# Mutation steps on a nanobody against a Cupriavidus head decoration protein

Target, head decoration protein from Cupriavidus: MQILQEGNHTAEFLLSEGPGQISREQGVLAPTAAALPSGQVLAKNADGKFEPFEEADVATQPAEAVLYGAVPASAVDQPISYIARLAEVAQARLTGYTIAAKAGLASKNIIVR

Starting nanobody (VHH), numbered sequentially along the chain: QVQLQESGGGLVQAGGSLRLSCAVSGSISRILVVDWYRQAPGKQRELVASLDGDGNPDYADSVKGRFTITRDNAKNTVYLQMNSLKPEDTAVYYCHAVVLLPGNPIEGSNYWGQGTQVTVSS

Modelled complex:
């Protein structure tokens, strides 16, 4: 018997989600200089593409999503899967989270625990 | 029609105290989160304190132990008690809230107040 050890990073932030994949969406991530892990807090830019959340930009680009599957660095846009709504997430397992992200995530009914 | 109204700002000497109020008015079902932000001249807006719907507060490191955020559920009003004020606390303080509107029980709506000036003199 082969013992499979699943990596413990994908969706470790996710405590609960809505039924039938209602919480997940597909989107576009703008170019990134670094790989982004599962649990990266995301915001949208003016073009409607996702970027890592930055507290300095909170008034115009509030947090609104959490990256589901890790993605590599990319010089071009890349597709992502993300938590868009109706989920509970573990604060300790998020990347790029600050207190300023809480309100934006809450507006999508993404509850930080 | 939802409005956030800050009050309680003013001039105070270092070491003094102020209490800011943020009254949320208009047709809402529930307040999910209320935050206080501040913006000093030449600086970016920064979060100071946050209070979620369960009553759990969070604070920026620069104000922990000096500021306290609380809520009066009967009045839909959130307070920021600011003690041991320092000149670096001088800023315009903004209330920000995420609320559920009647007819949308799932997605919150964001609102900002106009701001109230706090000036701490040395």
């Amino acid at each position: 018997m082969q013992i499979l050890q699943e990596g413990n990073h994908t969706a470790e932030f996710l405590l609960s989600e809505g039924p039938g994949q209602i919480s997940r969406e597909q989107g576009v991530l703008a170019p990134t200089a670094a790989a982004l892990p599962s649990g990266q807090v995301l915001a949208k830019n003016a073009d409607g593409k996702f970027e890592p959340f930055e507290e300095a930009d909170v008034a115009t680009q509030p947090a609104e999503a959490v990256l589901y599957g890790a993605v590599p660095a990319s010089a071009v846009d890349q597709p992502i899967s993300y938590i868009a709504r109706l989920a509970e997430v573990a604060q300790a397992r998020l990347t790029g989270y600050t207190i300023a992200a809480k309100a934006g995530l809450a507006s999508k009914n993404i509850i930080v625990r | 029609q939802v409005q956030l109204q800050e009050s309680g700002g003013g001039l105070v000497q270092a070491g003094g105290s102020l209490r800011l109020s943020c009254a949320v008015s208009g047709s809402i079902s529930r307040i999910l989160v209320v935050d206080w932000y501040r913006q000093a001249p030449g600086k970016q807006r920064e979060l100071v304190a946050s209070l979620d719907g369960d009553g759990n507060p969070d604070y920026a490191d620069s104000v922990k132990g000096r500021f306290t955020i609380t809520r009066d559920n009967a009045k839909n009003t959130v307070y920021l008690q600011m003690n041991s004020l320092k000149p670096e606390d001088t800023a315009v303080y903004y209330c920000h809230a995420v609320v559920l509107l009647p007819g949308n029980p799932i997605e919150g709506s964001n609102y900002w107040g106009q701001g109230t000036q706090v000036t701490v003199s040395s």

All structures and outcomes here were predicted by computation and scored at the binding interface, and none was measured.

Step 1. Val98Ile added a methylene group to a CDR3 residue that rested against Ala103 and Ser107 on a helix of the target. The result was a large predicted loss, and the starting sequence remained the working design. The variant could not be placed on the target with confidence. Since isoleucine keeps valine's branched, nonpolar character, size was the likely problem, with little spare room against the helix.

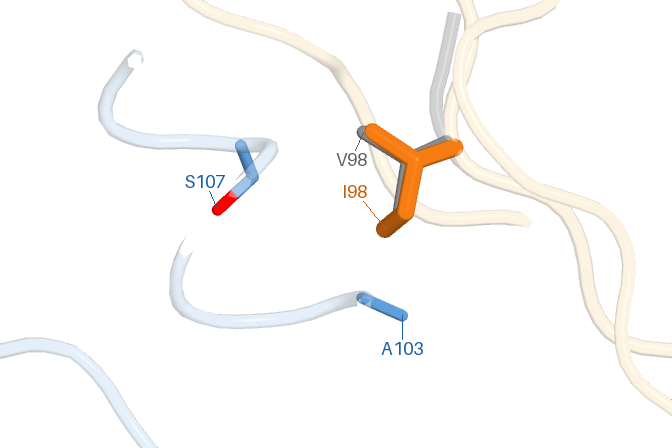
Val98Ile beside target Ala103 and Ser107, with the old side chain in gray, the new one in orange and the target's residues in blue. The close-ups each come from a single predicted structure, whose polar contacts are dashed; some don't hold up in repeat predictions, and the text doesn't count them.

Step 2. Gly108Glu put an acidic side chain on a CDR3 glycine whose backbone was hydrogen bonded to the backbone of target Ser107. Computed binding went down sharply, and the mutation was dropped. No reliable binding geometry emerged. Glycine can approach closely and adopt backbone angles that other residues resist, and the hydrogen bond may have depended on either property.

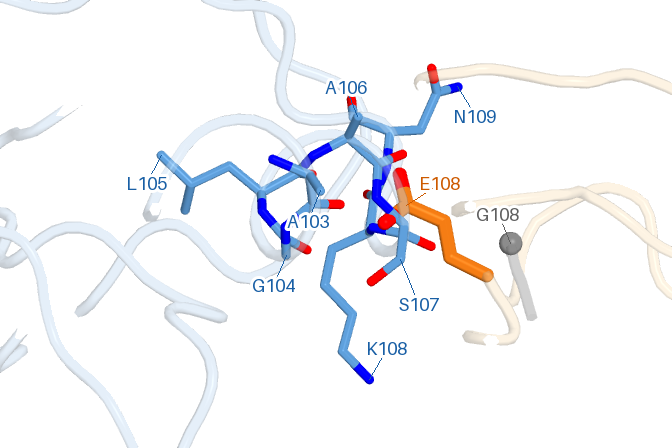
Gly108Glu laid onto the earlier design's pose, with target residues Ala103 through Asn109.

Step 3. Asp35Tyr/Tyr59Ile changed two residues at the edge of contact: Asp35 in CDR1 grazed target Ala103, and Tyr59 in CDR2 grazed target Ile99. The pair was far inferior by the score and was set aside. The variant's position on the target was uncertain. A bulky ring at 35 might have crowded the helix, but this step could not separate the two mutations.

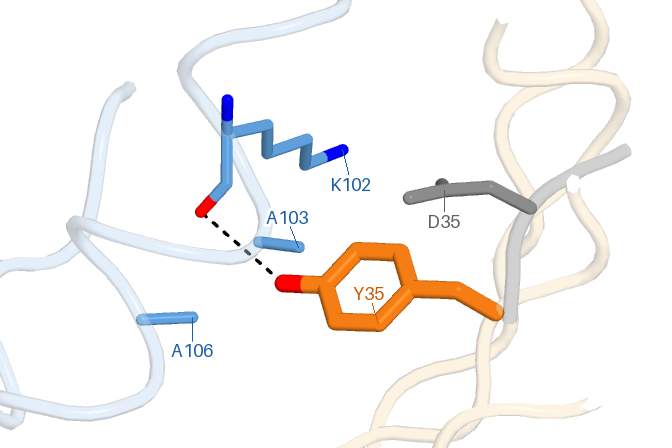
Asp35Tyr with target Lys102, Ala103 and Ala106.

Step 4. Val33Leu/Ile106Tyr enlarged two side chains. Val33 in CDR1 lay against target Ala103, while Ile106 in CDR3 brushed target Leu86, Ser107 and Asn109. The variant was predicted to bind much more weakly, so neither mutation was kept. The model gave no dependable arrangement of the complex, leaving open whether the leucine, the tyrosine or both were responsible.

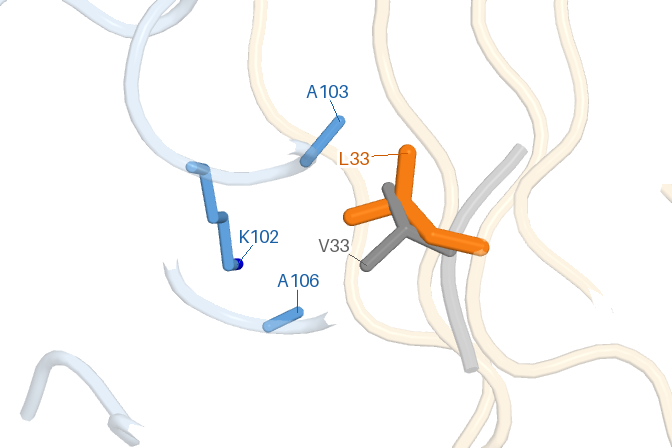
Val33Leu with target Lys102, Ala103 and Ala106.

Step 5. Val33Phe/Gly103Asp placed an aromatic ring at the CDR1 position facing target Ala103, and an acid at a CDR3 position that had no consistent contact with the target. This gave a predicted gain and became the working design. Phe33 spread across target Lys102, Ala103 and Ala106, while the binder's Asp103 still made no lasting contact. Elsewhere, framework Trp112 picked up target Val58, and the binder's Asp52 and Asp58 both lost their salt bridges to target Lys102. A flat ring plausibly suited the shallow surface formed by the alanines and the lysine's hydrocarbon stem, though the gain belonged to the pair of mutations.

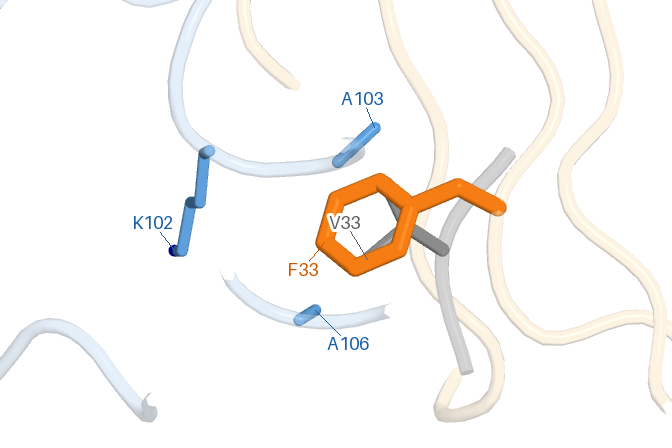
Val33Phe with target Lys102, Ala103 and Ala106.

Step 6. Ser50Asp introduced a charge at a CDR2 residue in light contact with target Ile99. It was predicted to impair binding severely and was discarded. Asp50 reached Ile99 and Lys102 only marginally and formed no salt bridge. A carboxylate beside a nonpolar side chain may have lost contact with water without finding a partner to compensate.

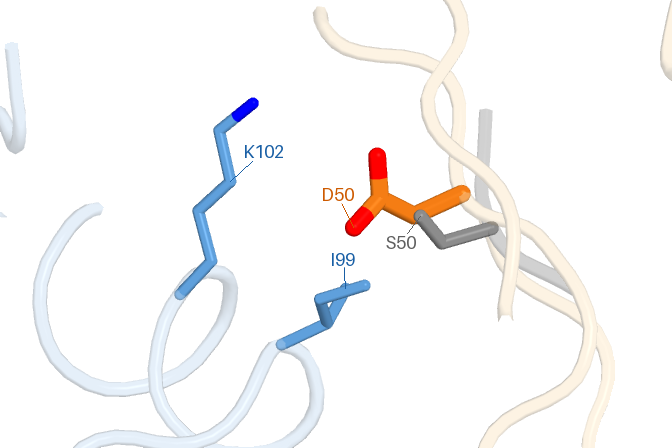
Ser50Asp with target Ile99 and Lys102.

Step 7. Tyr59Ile, this time alone, replaced the CDR2 tyrosine that skimmed target Ile99. Computed binding went up, and the mutation joined the working design. Ile59 had just as little contact with Ile99, but its neighbor Asp58 recovered the salt bridge to target Lys102. The benefit was probably indirect, perhaps through the positioning of that part of CDR2. This also cast suspicion on Asp35Tyr in step 3, although the surrounding sequence had since changed.

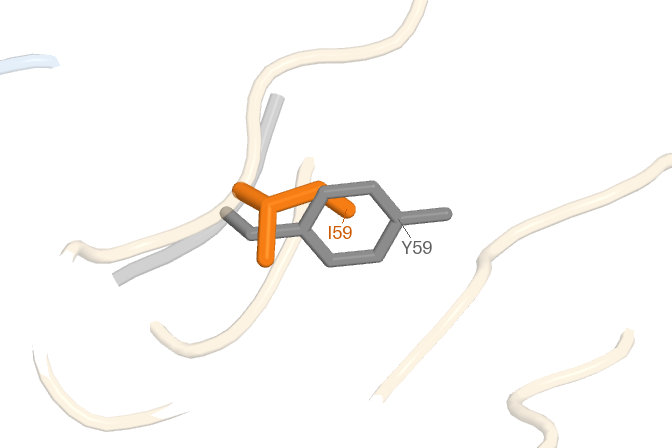
Tyr59Ile, with no target residue close enough to be drawn.

Step 8. Asp58Glu lengthened the CDR2 acid that lay against target Ile99 and formed a salt bridge with target Lys102. The variant was superior by the score and was carried forward. Glu58 kept both interactions, so the contacts alone did not explain the difference. Its extra methylene may have let the carboxylate meet the lysine with less strain while offering more nonpolar surface to the isoleucine.

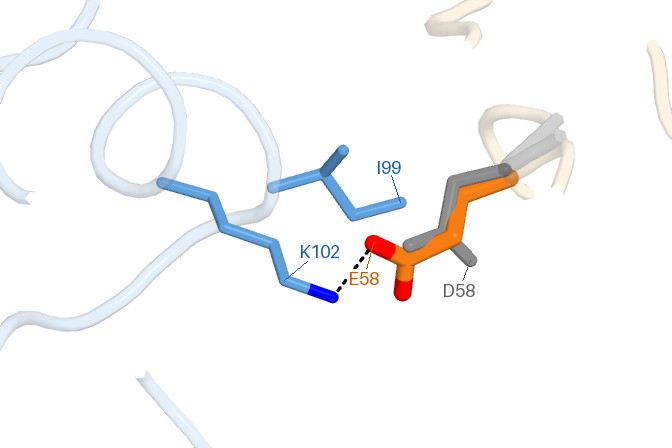
Asp58Glu with target Ile99 and Lys102.

Step 9. Arg30Ser/Phe33Leu altered two CDR1 residues. Arg30 had no regular partner on the target, whereas Phe33 covered target Lys102, Ala103 and Ala106. A large predicted loss followed, and the working design kept both original residues. The variant did not settle into a trustworthy binding position. Losing the ring was the more obvious explanation, but leucine at 33 was accompanied by another mutation here, as in step 4, so its own effect remained uncertain.

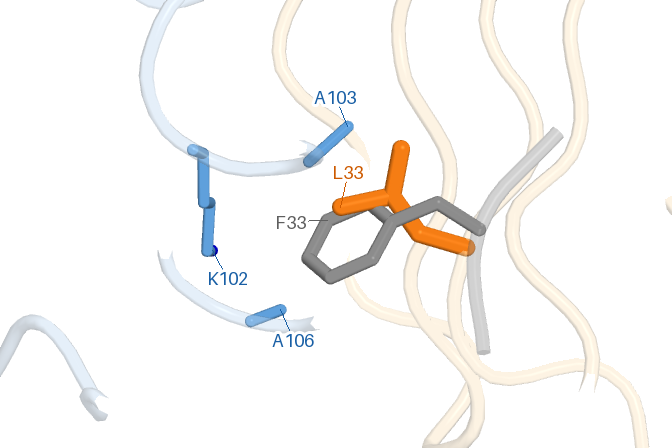
Phe33Leu with target Lys102, Ala103 and Ala106.

Step 10. Asn110His changed a CDR3 residue that did not consistently reach the target. The variant was predicted to bind more tightly and became the working design. His110 sat against Pro62 in a target loop and formed a hydrogen bond with Ser107 on the helix. Imidazole offers both a flat face and polar nitrogens, which likely allowed one side chain to satisfy these two different neighbors.

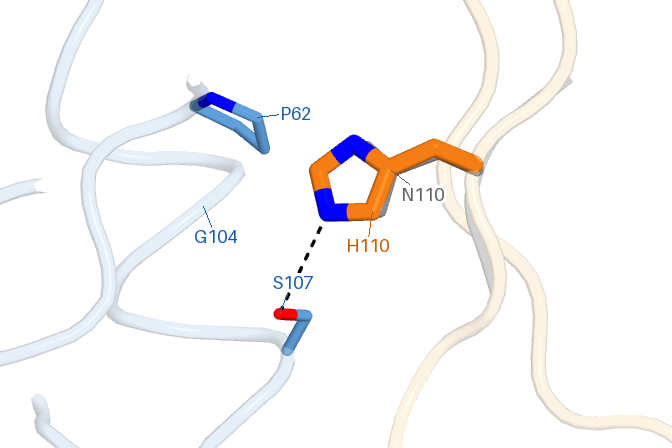
Asn110His with target Pro62, Gly104 and Ser107.

Step 11. Ser50Gly removed the small CDR2 side chain that lightly touched target Ile99. Computed binding fell steeply, and serine was retained. Gly50 no longer held any contact with the target. Such a faint contact hardly accounted for the size of the loss, and glycine may also have loosened the local backbone. Together with step 6, this suggested that the position needed a side chain, but a small, uncharged one.

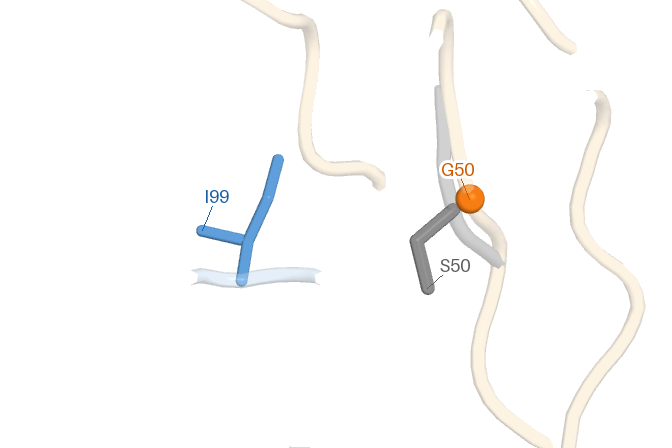
Ser50Gly with target Ile99.

Step 12. Leu32Asp exchanged a nonpolar CDR1 residue, in glancing contact with target Ala106, for an acid. It was predicted to impair binding and was not adopted. Asp32 lost that contact, although His110 gained packing against target Ser107. The leucine may have sheltered the rim of the nonpolar patch or supported the loop carrying Phe33, roles for which a short, charged side chain is poorly suited.

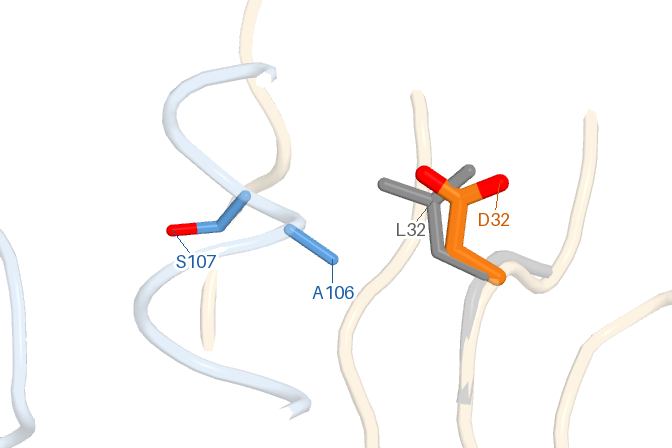
Leu32Asp with target Ala106 and Ser107.

Step 13. Ile106Thr put a smaller, polar side chain on a CDR3 residue that, in the working design, made a backbone hydrogen bond to target Asn109. Computed binding was essentially unchanged, and isoleucine stayed. Thr106 made the same bond, as might be expected for an interaction that used the binder's main chain.

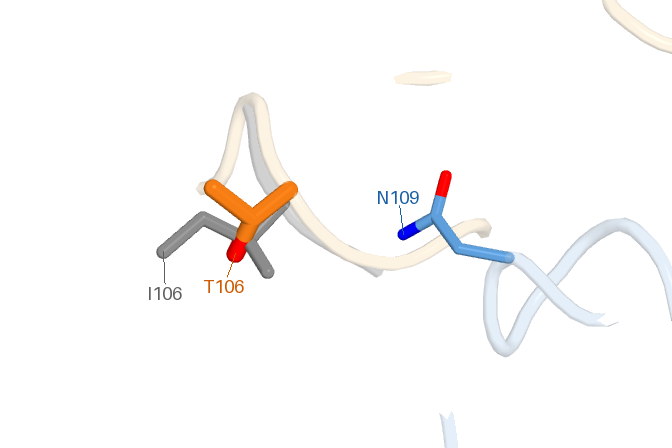
Ile106Thr with target Asn109.

Step 14. Ile106Val shortened the same residue, whose backbone bonded to target Asn109, while keeping it nonpolar. The variant was about level by the score and did not replace the working design. Val106 preserved the hydrogen bond, and isoleucine's extra carbon appeared to contribute little.

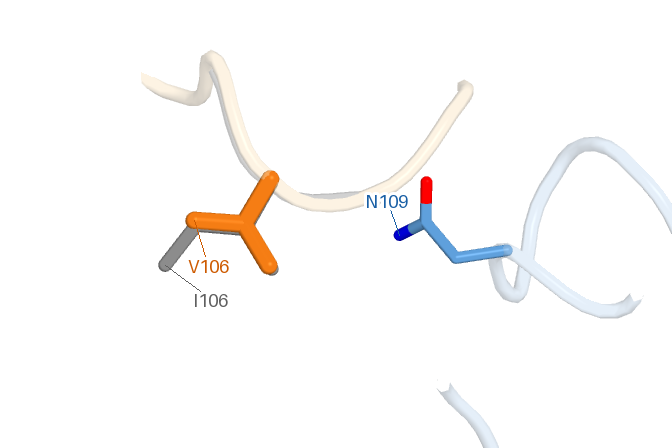
Ile106Val with target Asn109.

Step 15. Glu107Asp shortened the CDR3 acid that formed a salt bridge with target Lys108. There was no clear predicted gain or loss, so glutamate was kept. Asp107 lost the bridge and only brushed target Ser107, Lys108 and Asn109. The bridge was therefore probably worth little, as is common for charge pairs exposed to water.

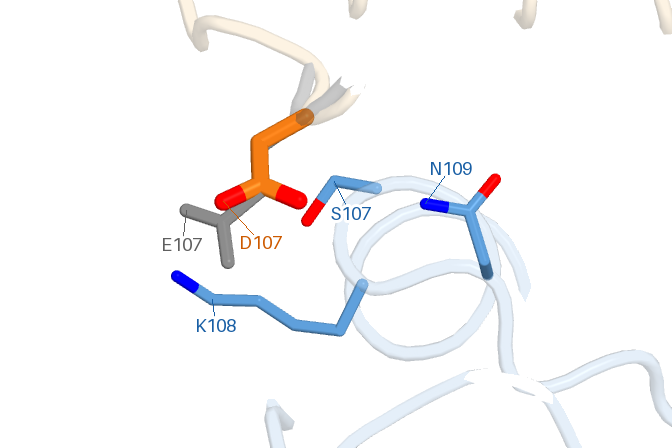
Glu107Asp with target Ser107, Lys108 and Asn109.

Step 16. Phe33Glu replaced the CDR1 ring lying over target Lys102, Ala103 and Ala106 with a flexible acid. The variant was far inferior by the score, and Phe33 remained. Glu33 still contacted Lys102 and Ala103 but lost Ala106, while the binder's Asp52 regained its salt bridge to Lys102. That charge pair evidently did not make up for the ring. As a single mutation, this supported the inference that the patch favored broad nonpolar cover, despite the nearby lysine.

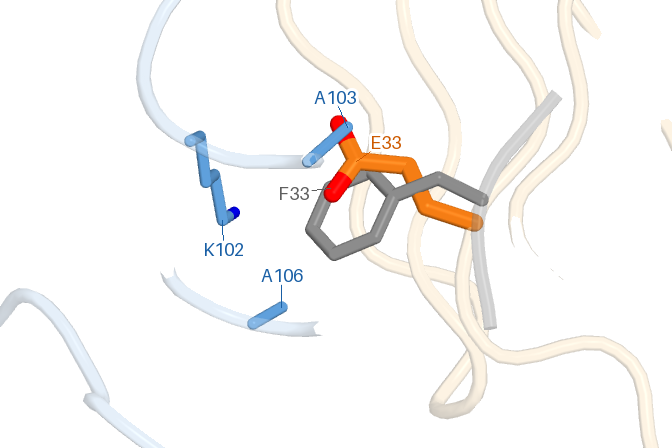
Phe33Glu with target Lys102, Ala103 and Ala106.

Step 17. Ile106Ser placed a small hydroxyl side chain at the CDR3 position whose main chain bonded to target Asn109. The variant was predicted to bind about as well as the working design, which was left as it stood. Ser106 maintained the hydrogen bond. Side chains no larger than isoleucine thus seemed interchangeable here, while the bulky tyrosine of step 4 was never tested alone.

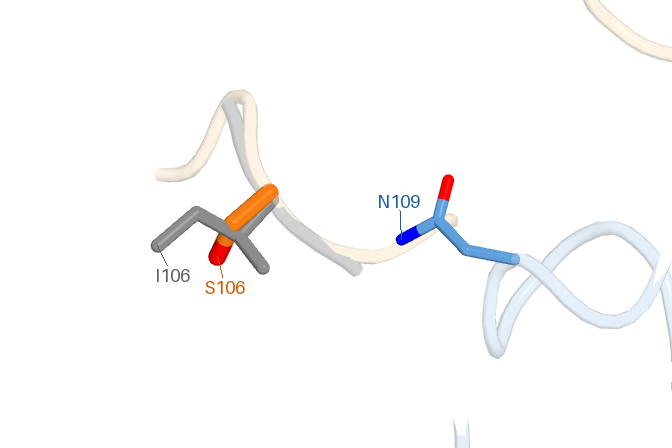
Ile106Ser with target Asn109.

The best design overall was the one reached in step 10, carrying Val33Phe/Asp58Glu/Tyr59Ile/Gly103Asp/Asn110His. It was predicted to bind much more tightly than the starting nanobody, and its interface was modelled with confidence.

Final sequence: QVQLQESGGGLVQAGGSLRLSCAVSGSISRILFVDWYRQAPGKQRELVASLDGDGNPEIADSVKGRFTITRDNAKNTVYLQMNSLKPEDTAVYYCHAVVLLPDNPIEGSHYWGQGTQVTVSS

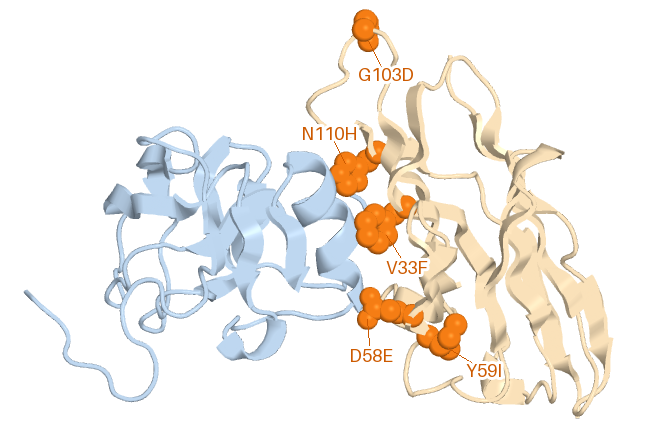
The whole final complex, with the target in pale blue, the binder in pale orange and the side chains that differ from the start as orange spheres.

The predictions favored a binder that fitted closely along the target's helical surface from Ile99 to Lys108. This meant an aromatic ring at binder position 33 over Lys102, Ala103 and Ala106, and a compact valine at 98 against Ala103 and Ser107. Glutamate was preferred to aspartate at 58, where it met Ile99 and Lys102, and isoleucine to tyrosine next door at 59. In CDR3, the favored residues were glycine at 108, bonded backbone to backbone with target Ser107, and histidine at 110, linking target Pro62 and Ser107.

The framework also carried part of the modelled interface, although these residues were never varied. Tyr37 lay against target Val58 and Ala100, Gln44 against Ala56, and Trp112 against Val58 and Ala59. Leu47 covered target Ile99 and Ala100 and made a backbone hydrogen bond to Glu55.

The predictions disfavored extra bulk at binder position 98, glutamate at 108, acids at 32, 33 and 50, and removal of the small serine side chain at 50. Leucine at 33 and tyrosine at 35 or 106 were suspect, but appeared only in paired mutations. There was latitude for smaller side chains at 106 and for either acid at 107. Overall, computed binding favored close nonpolar cover of the helix, preserved backbone hydrogen bonds and a well-placed acid at target Lys102 over simply adding negative charge near the target's lysines.